Engineer: A helical tyrosine stands out at this site on Early nodulin-like protein 16 from Arabidopsis thaliana. The binder is an 87-residue minibinder.

Target: KRWTVGDNKFWNPNINYTIWAQDKHFYLDDWLYFVYERNQYNVIEVNETNYISCNPNNPIANWSRGAGRDLVHLNVTRHYYLISGNGGGCYGGMKLAVLVEKPPPPPAAAPNKN

Starting binder: MSEAEKKAEESNLPEDKKEILKSIIRSAEKELKEHLETLGKIVERVKKEGKFTKEDYEEIGRFMQWLISFAAYLPNLLAYLLSGVSQ

The predicted pose of the binder on its target:
């Protein structure tokens, strides 16, 4: 599944991305899609300390490609912490934390015994 | 380590909150210094040339936005840092 972060508000300051995320479940191999004005913000992945502190230094990954439309592949079952690393964006609320889960198994036929 | 980082290390905060406070201090000091250096260069050039350029206004705007955003962030930071200290 591809999630447009922030829905029709996209990736901008003064939006509460914790509220956006709280009613969703993110599964392995989902994608996060970030849309923003090119060159004004970016999308970087940081550790939890730097997510809380809005510290963009030594990021885990830089997901920005320069077009203001970035895709983050959720390919590991762990927390991902994403911020705008441009110095005012994260302070203004441009931060997102998601926990990636294994998808629930599909309803299966009754398990075979023996 | 800056004097503010040293004060954070000497604080009575839990260790995880000390690390967060030091991280904020480090990044905010770096960013503020960079904005102030840019502003200083603009001021020196305007003193010689008598006018601001479009890029000057853009740089000043970025600094103002940084200040506004950081000021709005501080109450949330303080609430977070103090959440385990009341009692």
């Amino acid at each position: 599944k591809r999630w447009t972060v922030g829905d029709n508000k996209f990736w901008n300051p003064n939006i509460n991305y914790t509220i956006w995320a709280q009613d969703k479940h993110f599964y392995l191999d989902d994608w996060l899609y970030f849309v923003y004005e090119r060159n004004q913000y970016n999308v970087i992945e940081v550790n939890e300390t730097n997510y809380i502190s809005c510290n963009p230094n030594n990021p885990i990954a830089n997901w920005s490609r320069g077009a203001g439309r970035d895709l983050v592949h959720l390919n590991v079952t762990r927390h991902y912490y994403l911020i705008s690393g441009n110095g005012g964006g994260c302070y203004g609320g441009m931060k997102l934390a998601v926990l990636v889960e294994k998808p629930p198994p599909p309803p299966a036929a009754a398990p075979n015994k023996n | 380590m800056s004097e503010a980082e040293k004060k954070a290390e000497e604080s009575n905060l839990p260790e995880d909150k000390k690390e967060i406070l030091k991280s904020i201090i480090r990044s905010a000091e770096k960013e503020l210094k960079e904005h102030l250096e840019t502003l200083g260069k603009i001021v020196e050039r305007v003193k010689k040339e008598g006018k601001f350029t479009k890029e000057d206004y853009e740089e000043i705007g970025r600094f103002m936005q940084w200040l506004i955003s950081f000021a709005a962030y501080l109450p949330n930071l303080l609430a977070y840092l103090l959440s385990g200290v009341s009692q």

How do they meet?

Analyst: Every structure and binding effect here is computed rather than measured. That tyrosine, target Tyr91, lies against Trp66, Ser69, Phe70 and Tyr73 of binder helix 3. Binder helix 2 runs along the target from Thr49 to Asn55.

Engineer: The first trial is A28M, in helix 2, where the alanine only grazes target Tyr91. What happens?

Analyst: Predicted affinity decreases, so the start remains the incumbent. The complex cannot be modelled with confidence, leaving no contacts to explain the loss.

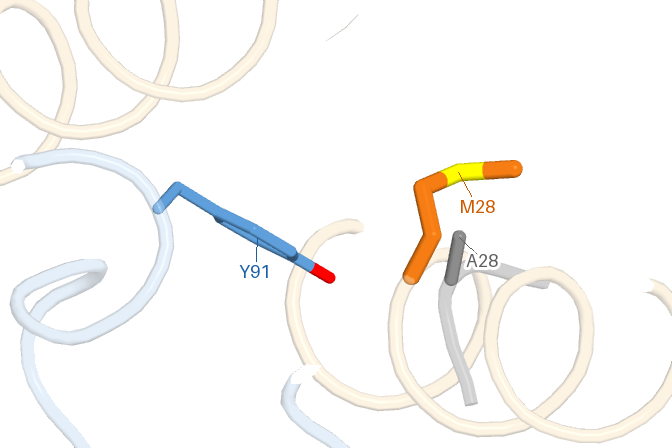
A28M beside target Tyr91, with the old side chain gray, the new one orange and the target blue. These views use one predicted model apiece and draw its polar contacts as dashes; only those that persist from model to model count as bonds in the text.

Engineer: What about S27M? That helix 2 serine rests against target Asn55.

Analyst: The swap is predicted to be harmful and is dropped. Methionine meets target Pro56, and binder Glu31 gains a hydrogen bond to target Tyr91, but binder Ser23 loses hydrogen bonds to target Asn50 and Ser53 and a backbone bond with Asn55. The longer side chain may disturb that polar cluster.

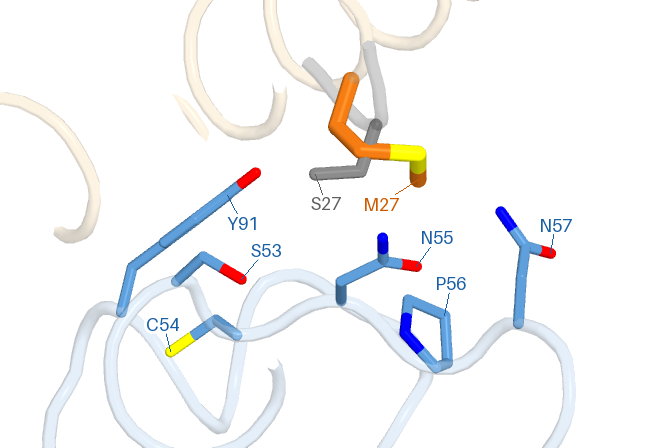
S27M with target Ser53, Asn55, Pro56 and Tyr91.

Engineer: W66K replaces a helix 3 tryptophan that leans on target Tyr91.

Analyst: Predicted affinity decreases sharply, and tryptophan stays. No reliable binding arrangement emerges. A flexible, charged lysine is presumably a poor substitute for a broad aromatic surface beside the tyrosine.

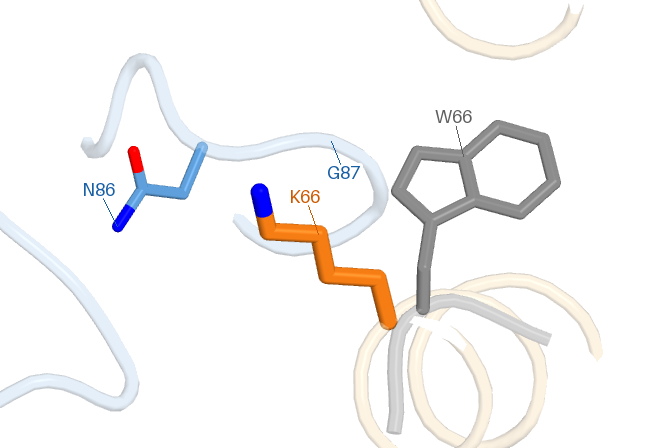
W66K with target Asn86 and Gly87, the old binder laid onto the new pose.

Engineer: And S69N, a turn along that helix, where serine touches target Gly88 and Tyr91?

Analyst: The predicted effect is positive, making this the incumbent. Asparagine hydrogen-bonds to the backbone of target Gly87 and Gly88 and contacts Gly88 and Gly92, although binder Tyr73 loses its bond to the target Ile52 backbone. Glycines leave their backbone accessible, and the amide probably reaches it better than serine can.

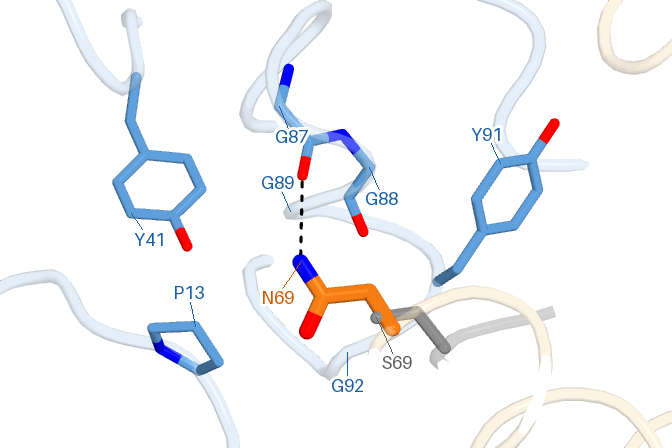
S69N with target Gly87, Gly88, Tyr91 and Gly92.

Engineer: In that incumbent, Ser23 of helix 2 hydrogen-bonds to target Ser53 and Asn55. How does S23N fare?

Analyst: Predicted affinity is about unchanged, so serine stays. Asparagine keeps those partners and adds target Asn50, while binder Ile20 loses touch with target Ser53. Gains and losses may cancel.

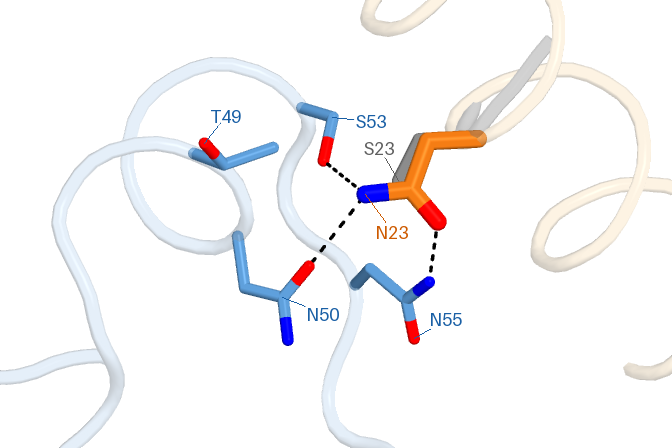
S23N with target Asn50, Ser53 and Asn55.

Engineer: N69Y exchanges the asparagine bonded to the backbone of target Gly87 and Gly88.

Analyst: Predicted affinity increases, and Tyr69 joins the incumbent. Those hydrogen bonds go, but the ring lies against target Pro13, Gly88, Tyr91 and Gly92, and binder Tyr73 regains its bond to the target Ile52 backbone. Covering this patch of rings and glycines seems to be worth more than bonding to it.

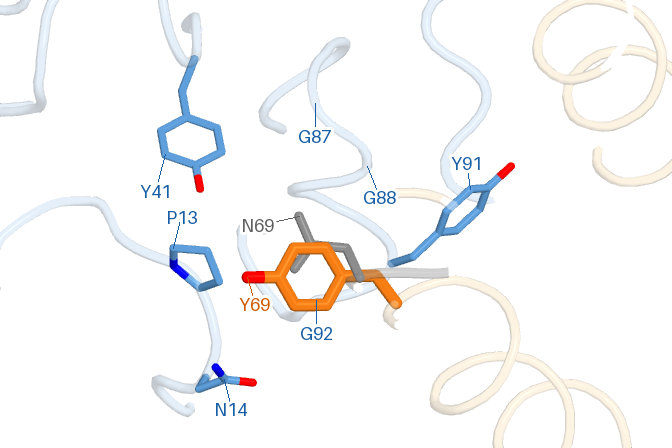
N69Y with target Pro13, Gly88, Tyr91 and Gly92.

Engineer: What does S23Y do? The serine now hydrogen-bonds to target Asn50, Ser53 and Asn55.

Analyst: Its predicted effect is negative, and the incumbent stands. Tyrosine touches target Ser53 and Asn55 but makes none of serine's hydrogen bonds, and binder Ile20 parts from target Ile52. The ring likely carries its hydroxyl too far out for these partners.

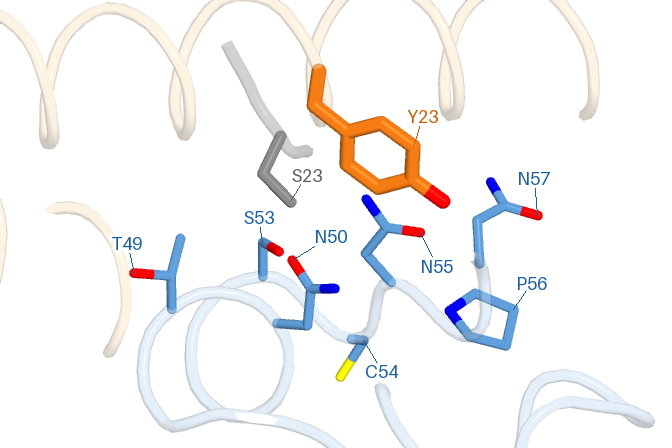
S23Y with target Asn50, Ser53 and Asn55.

Engineer: Y69D replaces the ring covering target Pro13, Gly88, Tyr91 and Gly92.

Analyst: That is predicted to be very harmful, so tyrosine is retained. Aspartate contacts target Gly88 and Tyr91 but misses Pro13 and Gly92. It covers less surface and may also pay for placing a charge where nothing balances it.

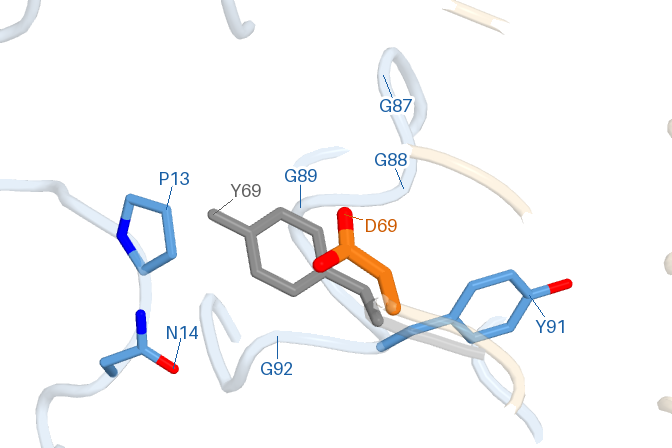
Y69D with target Pro13, Gly88, Tyr91 and Gly92.

Engineer: How about Q65I, in helix 3, where glutamine just brushes target Gly87?

Analyst: It is predicted to be harmless, with no real gain, and is not carried forward. Isoleucine also just skims that glycine, so this position probably contributes little with either side chain.

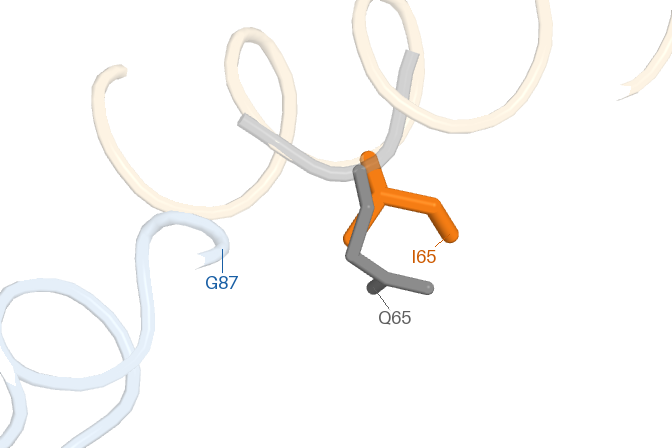
Q65I with target Gly87.

Engineer: Y69T returns to the tyrosine lying on target Pro13, Gly88, Tyr91 and Gly92.

Analyst: The predicted effect is strongly negative, and the incumbent holds. The binder's placement becomes uncertain, so I can only infer that a short, branched threonine cannot span the patch as the ring does.

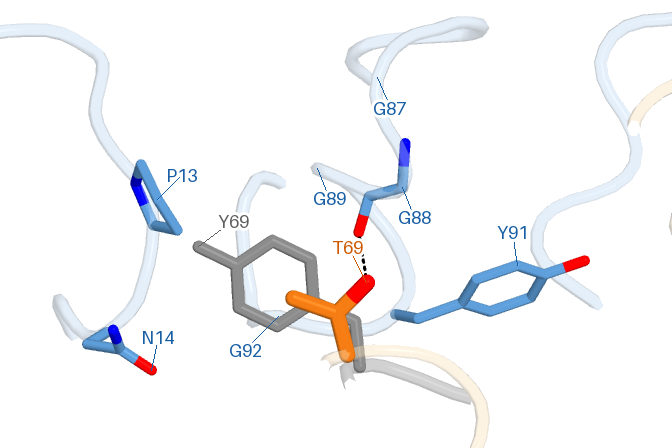
Y69T with target Pro13, Gly88, Tyr91 and Gly92.

Engineer: Tyr73 in helix 3 bonds to the backbone of target Ile52 and touches Cys54 and Tyr91. What follows from Y73A?

Analyst: Predicted affinity stays about level, and the incumbent keeps its tyrosine. Alanine retains only the contact with target Tyr91, while binder Lys30 picks up target Asn57. That may compensate, or the tyrosine's hydrogen bond may be worth little more than one to water.

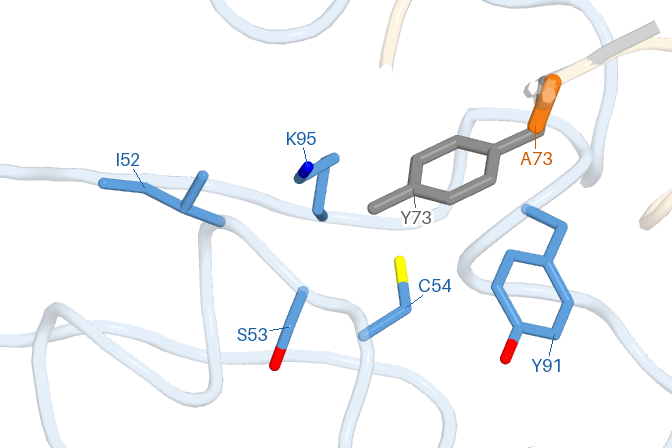
Y73A with target Ile52, Cys54 and Tyr91.

Engineer: S27H changes the serine resting on target Asn55.

Analyst: The predicted effect is neutral, and the swap is left behind. Histidine touches target Asn55 and Pro56, and binder Glu31 bonds to target Tyr91. Unlike methionine earlier, it spares the hydrogen bonds of binder Ser23, which may be why it is tolerated.

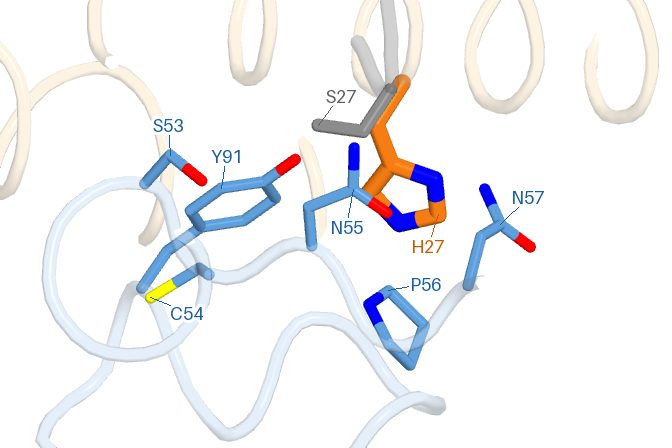
S27H with target Asn55, Pro56 and Tyr91.

Engineer: And I20L? That helix 2 isoleucine sits against target Thr49 and Ile52.

Analyst: Predicted affinity decreases steeply, so isoleucine remains. Leucine keeps those neighbors and adds target Ser53. Elsewhere, binder Ile24 and Tyr73 lose target Tyr91 and Cys54 respectively, while binder Gln65 gains hydrogen bonds. These contacts don't explain so large a loss, though isoleucine's branching may fit the target helix better.

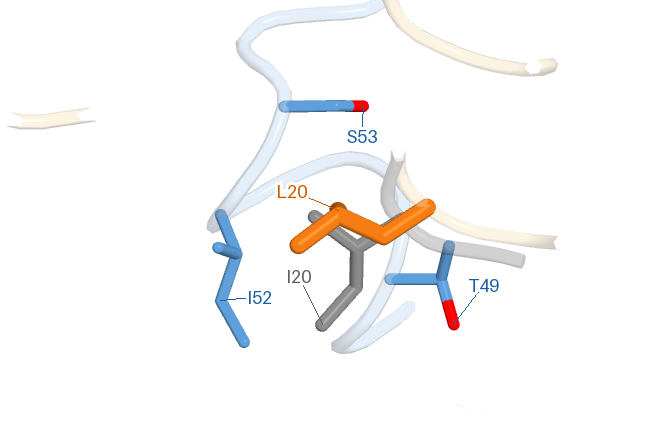
I20L with target Thr49, Ile52 and Ser53.

Engineer: E31I alters a helix 2 glutamate at the fringe of target Cys54, Pro56 and Tyr91.

Analyst: This swap is predicted to be harmful and is set aside. Isoleucine settles on target Pro56, but binder Ile24 and Tyr69 lose target Tyr91, and the backbone bond between binder Ser23 and target Asn55 disappears. An edge contact seems to come at the expense of central ones.

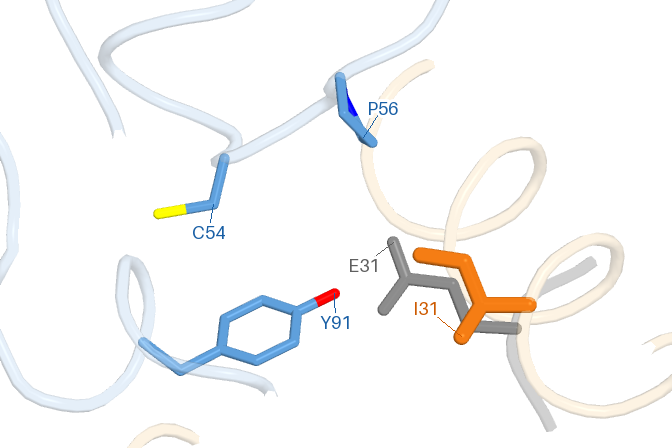
E31I with target Cys54, Pro56 and Tyr91.

Engineer: What of I24L, in helix 2, where isoleucine contacts target Ser53 and Tyr91?

Analyst: It is predicted to be helpful and enters the incumbent. Leucine hardly reaches either residue, so the contacts don't account for the gain. Its greater preference for helices might steady the binder.

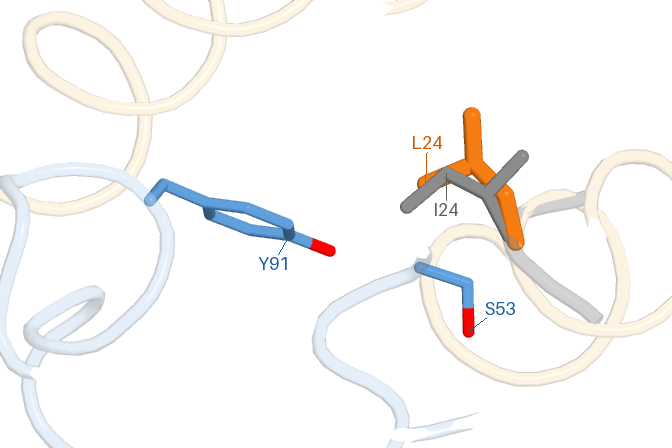
I24L with target Ser53 and Tyr91.

Engineer: With binder Leu24 in place, how does S23N fare? The serine bonds to target Asn50, Ser53 and Asn55.

Analyst: Here predicted affinity decreases, and serine is kept. Asparagine bonds to target Asn50 and Asn55 but not Ser53, and binder Ile20 loses target Thr49. Earlier this swap added a bonding partner, whereas now it removes one, which may explain the different outcome.

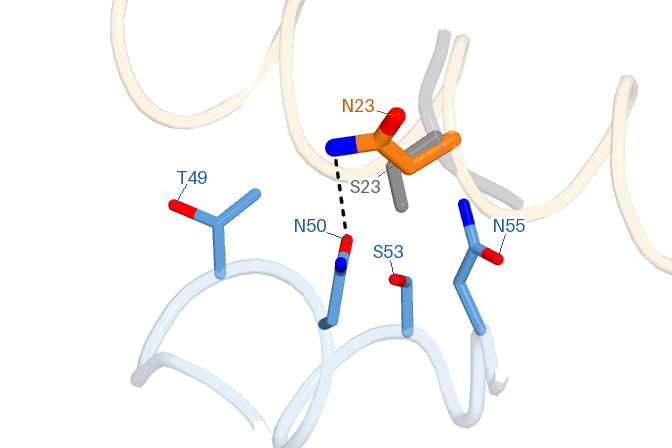
S23N with target Thr49, Asn50, Ser53 and Asn55.

Engineer: Which design is best overall?

Analyst: The one carrying I24L and S69Y, the latter reached through asparagine. Its predicted affinity is far above the start's, and its interface is modelled with confidence.

Final binder: MSEAEKKAEESNLPEDKKEILKSLIRSAEKELKEHLETLGKIVERVKKEGKFTKEDYEEIGRFMQWLIYFAAYLPNLLAYLLSGVSQ

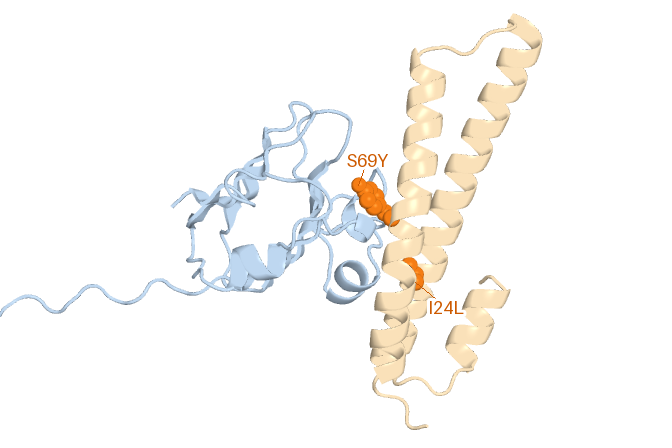
The final complex, target pale blue and binder pale orange, with the I24L and S69Y side chains as orange spheres.

Engineer: So what does this target want from a binder?

Analyst: The predictions favor aromatic side chains around target Tyr91: tryptophan at binder position 66, and tyrosine at 69, which also covers target Pro13, Gly88 and Gly92. On helix 2 they favor isoleucine at 20 against target Thr49 and Ile52, a small serine at 23 bonding to target Asn50, Ser53 and Asn55, and leucine at 24. Binder Phe70 and Tyr80 touch target Tyr91 and Ile52 respectively, but are untested. The binder tolerates histidine at 27, isoleucine at 65 and alanine at 73, with no predicted benefit.

The predictions disfavor lysine at binder position 66, aspartate or threonine in place of Tyr69, and even the modest change to leucine at 20. They also argue against enlarging Ser23, against methionine at 27 or 28, and against isoleucine at 31.